# Design review: a nanobody against a Nocardioides ANTAR domain-containing protein

The target is an ANTAR domain-containing protein from Nocardioides, possibly a single domain of it.

Target sequence: MSGTPPPPGGPAEPTDALRDEVAHLHEAVRSQRDIGMAIGLLSARYSCSTEQAWRTMLRVSQDSNTKVRTVARILVATHDGSADAADAAVLATFVDHLPPSGWPTGPWTEEDLAP

Starting nanobody: QLQLQESGPGLVKPSETLSLTCTVSGGSITTGLYTWSWIRQPPGKGLEWIGHIYGGLVTKYNPSLENRVTISVDTSKNQFSLKLSSVTAADTAVYYCAREIKRGDGRILIDYRGQGTLVTVSS

Structure prediction before any mutation:
């Protein structure tokens, strides 16, 4: 007995719509994972709060005209040793937004060389 | 344990290129969010930052030297290198490779460094 009418549905093939939604959900999950990993890596490496790490990533995103998820991916890839030359402009922007480290503002002492 | 060791010629003639290599063992120069630097100390003077490389890709140099300096990485050998062109006697110094860490007061702190190598520029 199979007299049950098909449920009301949209014009699109349901299997195709589900495949598209699953793909979008997988991208959203990957993006959040990368963002969370980048925040944690920055916070640990630079001894800053996770809020400060997040705000730094947002500033880099704005100044490099790059989505924050892409900034996050690049930072994770850099940590893993797999960043590539195409990411160099974003990394240069990130370095510009680090708290001051790099240039000495005056002569160093031997204290600055101690482990 | 992370160790850094400088290598290269100790004597360089004026106008030539000073070339040094830092070999890093006990850790990778391409992983982590670390900055790898070259610094020098001329005889009787303070330390001078030469430049660094971040993420194996992004370089920054001391503005007083930047037109003569190149820092590069050889990932297969876990090495980073310094080239300083057109040297003069003023470039005579003890040269160190180091790993930089963040300073809250704007100064560079070094958590690991080599023992240093003297490079003399002389005829």
């Amino acid at each position: 007995m199979s007299g049950t009418p098909p449920p009301p549905g949209g014009p699109a093939e349901p299997t195709d719509a589900l495949r598209d939604e699953v793909a979008h959900l997988h991208e959203a999950v990957r993006s959040q994972r990368d963002i969370g990993m980048a925040i944690g890596l920055l916070s640990a490496r630079y001894s800053c709060s996770t809020e400060q790490a997040w705000r730094t990533m947002l500033r880099v995103s704005q100044d490099s005209n790059t989505k924050v998820r892409t900034v996050a991916r690049i930072l994770v890839a850099t940590h893993d040793g797999s960043a590539d030359a195409a990411d160099a402009a974003v990394l240069a922007t990130f370095v510009d937004h680090l708290p001051p480290s790099g240039w000495p503002t005056g002569p160093w002492t031997e204290e600055d060389l101690a482990p | 344990q992370l160790q850094l060791q400088e290598s290269g010629p100790g004597l360089v003639k004026p106008s030539e290129t000073l070339s040094l290599t830092c070999t890093v063992s006990g850790g990778s120069i391409t992983t982590g969010l670390y900055t790898w630097s070259w610094i020098r100390q001329p005889p009787g003077k303070g330390l001078e930052w030469i430049g660094h490389i971040y993420g194996g890709l992004v370089t920054k140099y001391n503005p007083s030297l930047e037109n003569r300096v190149t820092i590069s990485v050889d990932t297969s050998k876990n090495q980073f290198s310094l080239k300083l062109s057109s040297v003069t006697a003023a470039d005579t110094a003890v040269y160190y490779c180091a790993r930089e860490i963040k300073r809250g007061d704007g100064r560079i702190l070094i958590d690991y460094r080599g023992q240093g190598t003297l490079v003399t520029v002389s005829s």

Structures and outcomes here are computed, so every change in binding is a prediction rather than a measurement. Numbering is sequential along each chain, with no antibody scheme, and residues are the binder's unless marked as the target's.

In the starting design, CDR1 rests L33 against target helix residues L41, R45, T78 and H79. CDR2 covers the helical stretch around target L91 and V95, with K60 forming a salt bridge to target D96. CDR3 and the framework mostly meet the segment from target P99 to L113. Each mutant is built on and compared with the parent sequence, meaning the best design so far.

## CDR2 and the neighbouring loops

For predicted binding to the target, V58L+K60M+I108V is harmful. In the parent sequence, V58 lies against target L91 and A92, K60 pairs with target D96, and I108 touches target G102 and W103. Methionine cannot keep the salt bridge, which may contribute, but the mutant cannot be placed reliably and its contacts are unknown.

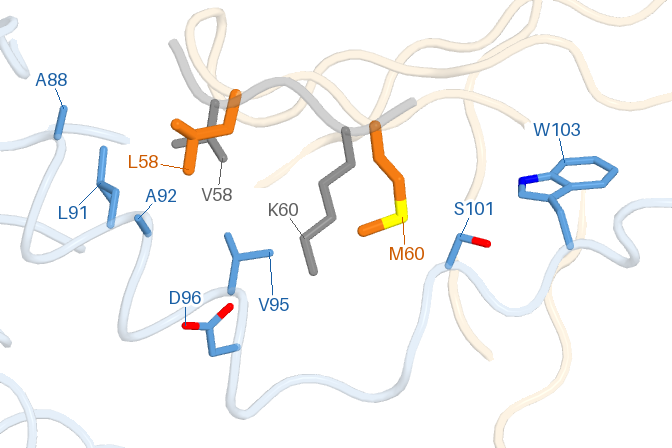
V58L+K60M near target L91, A92 and D96, with old side chains gray, new ones orange and target residues blue. Throughout, dashed lines are the polar contacts of just the one model drawn; the description keeps to bonds found in a majority of the models.

Y34W+G106P+I108V greatly improves predicted binding, and this mutant becomes the parent sequence. W34 leans on target R45 as the tyrosine did, V108 moves to target W108, and P106 has no lasting contact where glycine grazed target P100. Proline may stiffen CDR3, but the contacts do not explain so large a gain.

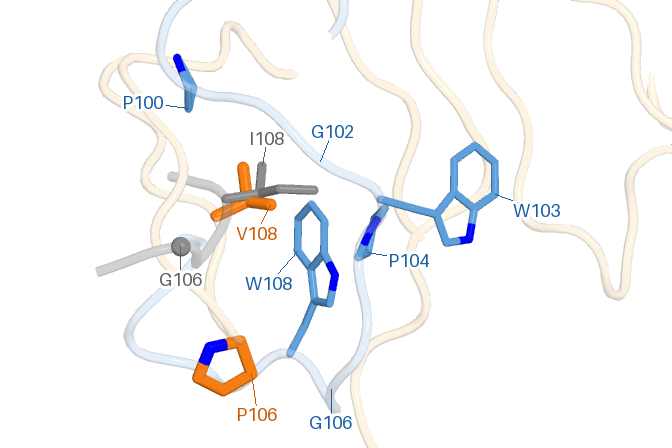
I108V and G106P with target P100, G102, W103 and W108.

With L33F+L57A+R103Q, the binder's modelled hold on the target loosens sharply. The substitutions disturb L33 among target L41, R45, L75, T78 and H79, L57 against target T78, A88 and L91, and R103 on target P100. Crowding at 33 or lost hydrophobic surface at 57 could be responsible, though no dependable structure emerges to show it.

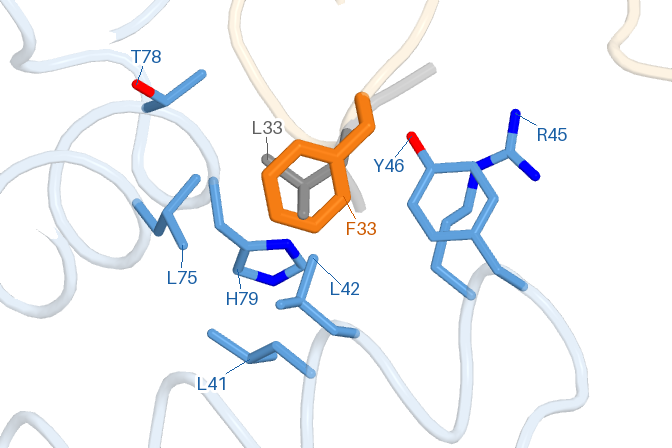
L33F among target L41, R45, L75, T78 and H79.

The W34Y+T35F+Y54F variant is predicted to bind the target better and is carried forward. T35 had no stable partner, whereas F35 reaches target V95 and L98. F54 keeps target V95 while trading target L91 and L98 for T78 and F94, and Y34 adds a hydrogen bond to target R45. Fuller aromatic cover of this hydrophobic patch plausibly outweighs the loss of R107's salt bridge to target D112.

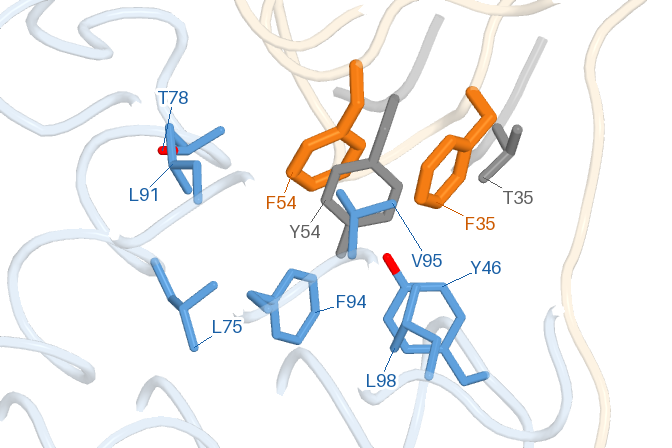
Y54F and T35F with target T78, F94, V95 and L98.

For computed binding, F35N+R103K is detrimental. N35 only brushes target R45 and L98, giving up the ring's packing on target V95 and L98, while K103 loses what was already marginal contact. The small, polar side chain at 35 seems the likelier cause.

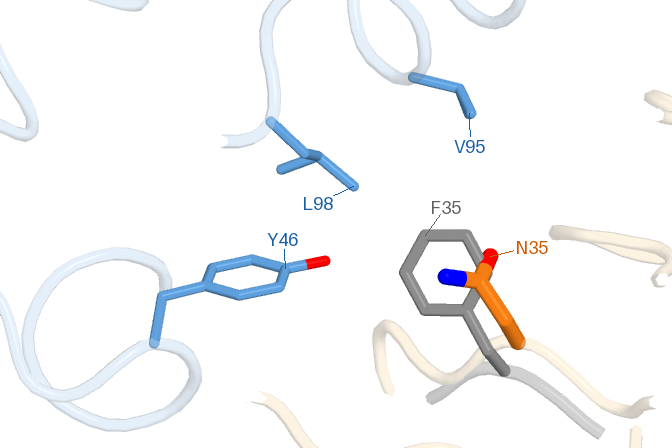
F35N beside target Y46, V95 and L98.

## Around target R45 and D96

Y34D+K60Q improves predicted binding and gives the next parent sequence. D34 replaces the tyrosine's hydrogen bond and packing on target R45 with a salt bridge. Q60 exchanges a salt bridge to target D96 for a hydrogen bond and also rests on target V95, while L33 regains target L41. An acid suits the target arginine, but neither substitution is tested alone.

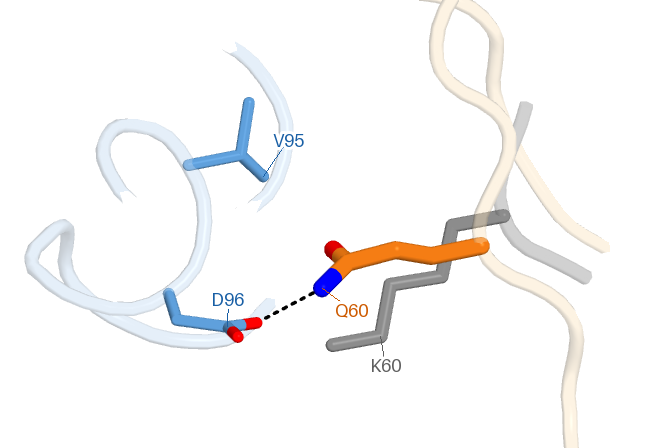
K60Q beside target V95 and D96.

With L33W+L109V, the binder's predicted grip loosens. L33 sits against target L41, T78 and H79, and tryptophan spreads further to target L42, R45, Y46, L75 and F94. Its backbone hydrogen bond moves from target Y46 to R45, suggesting that the bulky ring fits only by displacing the loop. Position 109 skims target D112 either way.

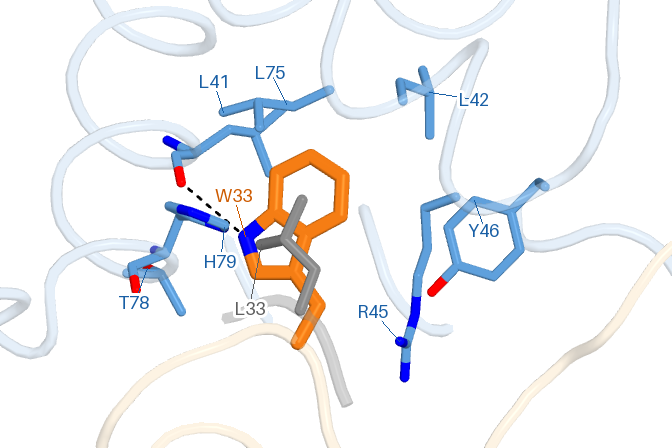
L33W among target L41, L42, R45, Y46 and L75.

## The hydrophobic patch and the target S101 loop

The F54M+P106N+I110V variant is expected to bind about as well, so the parent sequence stays. M54 keeps target T78 and F94 and swaps target V95 for L91, so a long, flexible hydrophobe can apparently stand in for the ring. V110 retains target W108 but loses target L113, and position 106 still just grazes target P99.

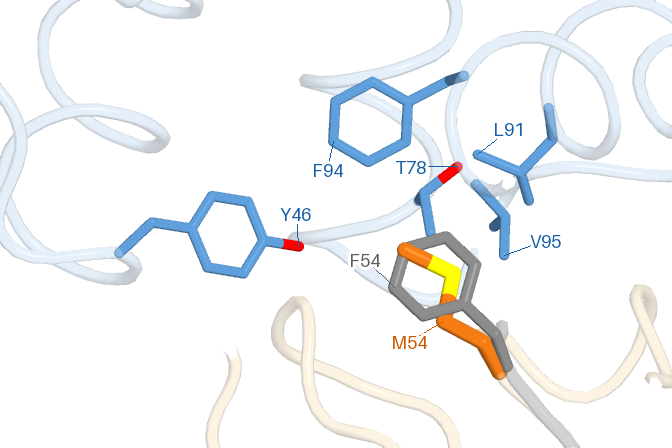
F54M with target T78, L91, F94 and V95.

For modelled binding, F54L+G55A is very harmful. L54 touches only target L91, abandoning target T78, F94 and V95, while A55 remains at the edge of target T78. H52 and E100 also lose their hydrogen bonds to target S101. Branched leucine may lack methionine's reach, or the CDR2 turn may need glycine's flexibility.

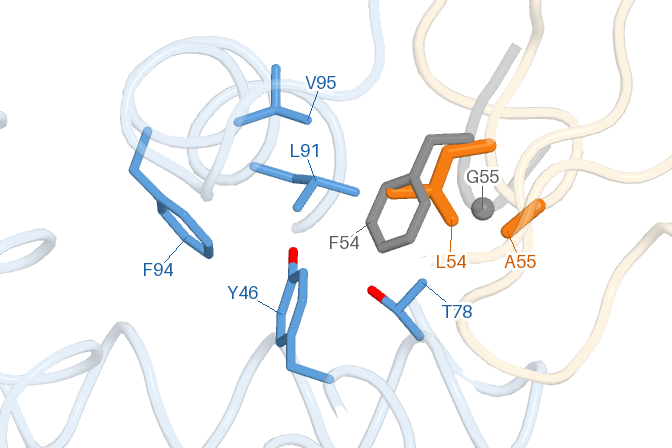
F54L+G55A with target T78, L91, F94 and V95.

R99D+E100N weakens predicted binding, even though it removes a positive charge from beside target R45. D99 hardly engages that arginine, and N100 lies on target W103 instead of hydrogen bonding to target S101. The binder shifts, and W49 and H52 lose target S101 too, which probably costs more than the relieved repulsion returns.

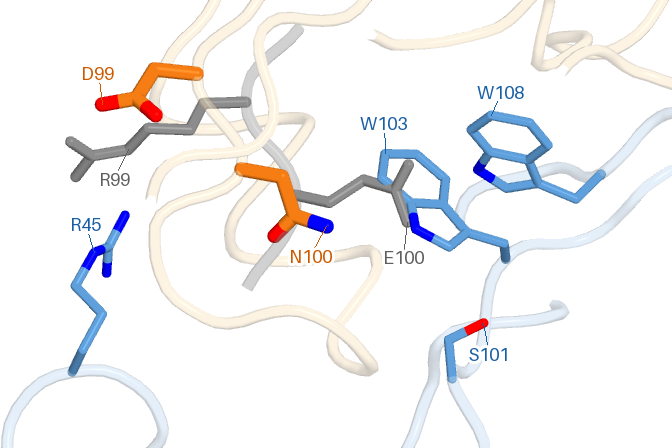
R99D+E100N with target R45, S101 and W103.

## CDR1 and the helical face

With D34T+H52V+Y61W, the computed hold on the target slackens. Neutral T34 cannot keep the salt bridge to target R45, and V52 cannot make the histidine's hydrogen bond to target S101. Neither residue at 61 has a persistent contact, so the lost polar interactions are the likely explanation.

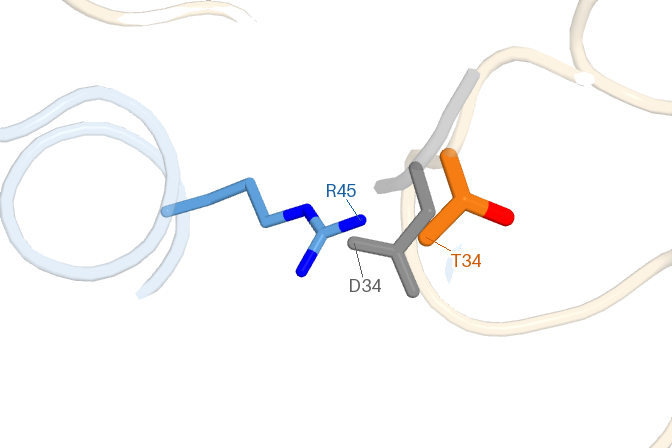
D34T beside target R45.

The L33I+R103W variant is predicted to bind the target worse. I33 keeps leucine's contacts and adds packing on target L42, R45 and Y46, while W103 settles on target Y46, C48, Q52, L98 and P99 where arginine made only glancing contact. The extra packing may come at a price elsewhere, since W49 and H52 leave target S101 and Q60 leaves target V95.

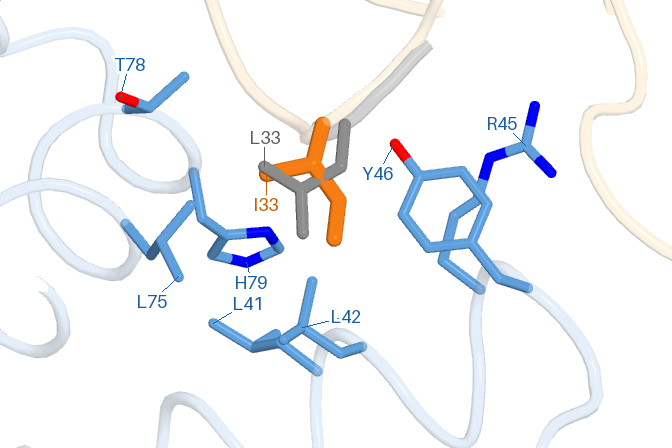
L33I among target L41, L42, R45, Y46 and H79.

For predicted binding, D34E+V58H+P106F is severely damaging. E34 preserves the salt bridge to target R45, and F106 is as peripheral as the proline. H58 keeps target A92 and V95 but loses target L91, and Q60 slips off target V95. A larger, polar ring probably suits this hydrophobic helix face poorly, though the other substitutions may share the blame.

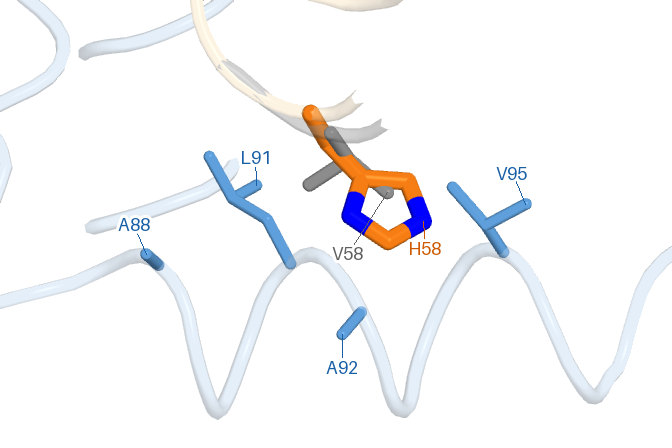
V58H against target A88, L91, A92 and V95.

## CDR3 along target P99 to W108

T31S+E100I+K102Q has essentially no effect on predicted binding and is not carried forward. E100 and K102 both hydrogen bond to target S101, and K102 also to the target P99 backbone. In their place, I100 packs against target W103 and W108, and Q102 against target P99 and W103, so new packing may offset the lost bonds. S31 stays on the fringe, like the threonine.

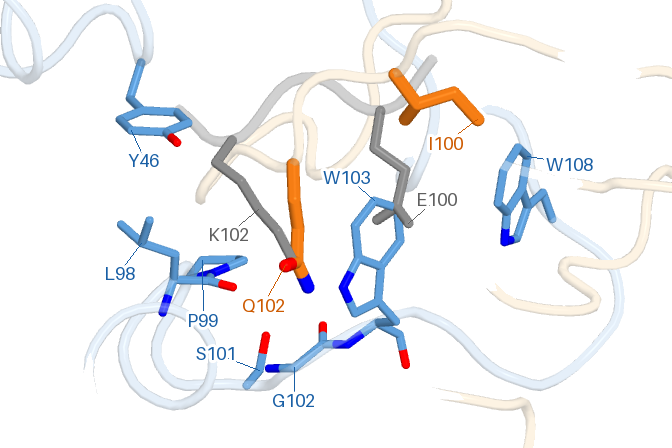
K102Q and E100I with target P99, S101, W103 and W108.

With E100Y+K102L+R103M, the binder's modelled hold loosens. The same hydrogen bonds disappear as Y100 meets target W103 and W108 and L102 meets target Y46, L98 and W103. M103 loses the arginine's faint contacts. The exchange resembles the previous mutant's, and the contacts do not show why it fares worse.

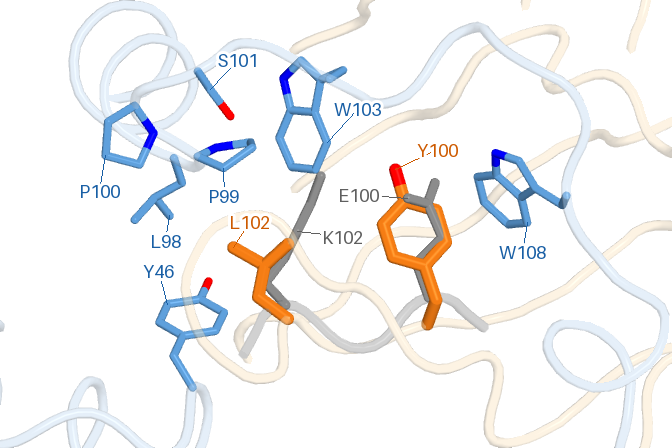
K102L and E100Y with target Y46, L98, S101, W103 and W108.

## Around target Y46 and T78

The G55K+G104A variant is expected to bind far worse. K55 turns a light touch on target T78 into packing and a hydrogen bond to its backbone, but A104 loses the glycine's backbone hydrogen bond with target Y46. L33 also comes away from target L41 and T78. Either glycine may allow a loop shape that a side chain disfavors.

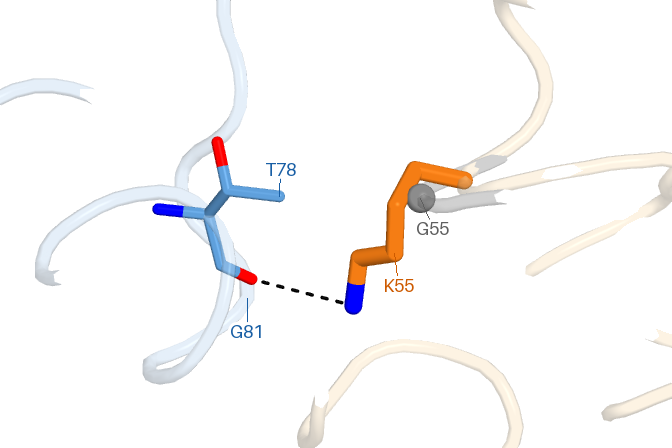
G55K beside target T78 and G81.

For computed binding, T30L+T31V+L33V is very harmful. Positions 30 and 31 remain marginal, near target G81. V33 keeps target H79 and the backbone bond to target Y46, but packs on target R45 and Y46 instead of L41 and T78. Valine may be too short to seat CDR1 the same way, and the hydrogen bonds from H52 and E100 to target S101 also go.

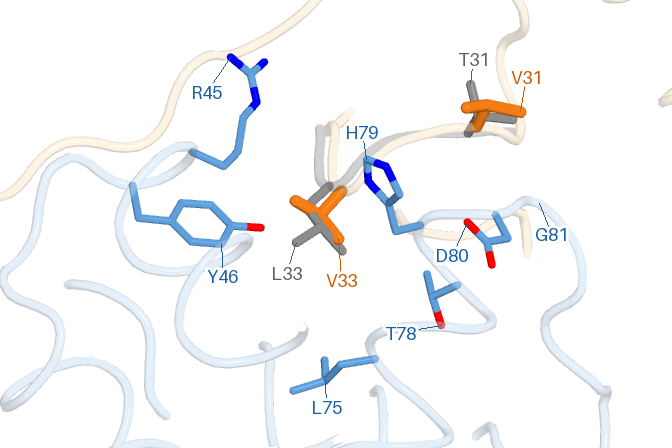
L33V and T31V with target R45, Y46, T78, H79 and D80.

L33N+G104R greatly weakens predicted binding. N33 holds target H79 and its backbone bond but loses target L41 and T78, as might be expected of a polar amide replacing leucine. R104 merely skims target Y46 and Q52, without the glycine's backbone hydrogen bond. Either loss could account for the drop.

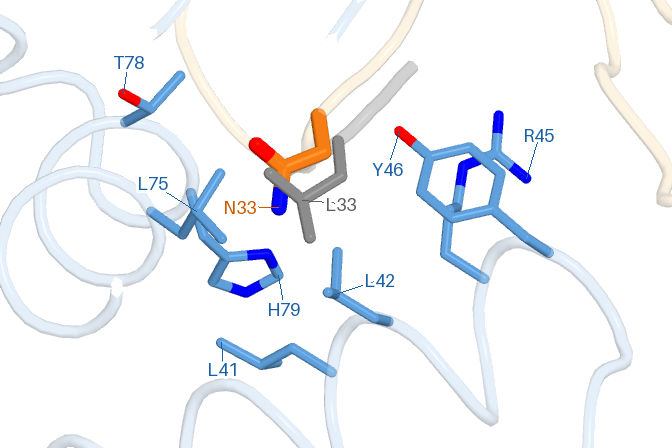
L33N among target L41, Y46, T78 and H79.

## The interface as a whole

The best design of the series is the parent sequence produced by Y34D+K60Q. It differs from the start by Y34D+T35F+Y54F+K60Q+G106P+I108V and is predicted to bind far better, with a confidently modelled interface.

Final sequence: QLQLQESGPGLVKPSETLSLTCTVSGGSITTGLDFWSWIRQPPGKGLEWIGHIFGGLVTQYNPSLENRVTISVDTSKNQFSLKLSSVTAADTAVYYCAREIKRGDPRVLIDYRGQGTLVTVSS

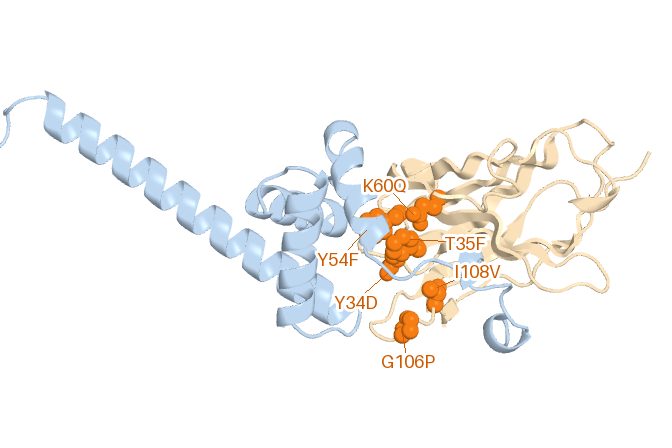
The whole final complex, with the target pale blue, the binder pale orange and side chains that differ from the start as orange spheres.

The predictions favor a hydrophobic centre over target L91, F94, V95 and L98, made of phenylalanine at 35, phenylalanine or perhaps methionine at 54, and compact valine at 58. Beside it they favor leucine at 33 against target L41, T78 and H79, aspartate at 34 facing target R45, and glutamine at 60 by target D96. H52, E100 and K102 supply hydrogen bonds to target S101, which packing can sometimes replace, while hydrophobic L47, W49 and I110 cover target W108 and its surroundings.

The predictions argue against replacing L33, putting polar residues at 35 or 58, using leucine at 54, and adding side chains at G55 or G104. Larger residues that simply touch more of the target, such as tryptophan at 33 or 103, bring no predicted gain here. Every mutant combines substitutions, so each of these preferences remains an inference.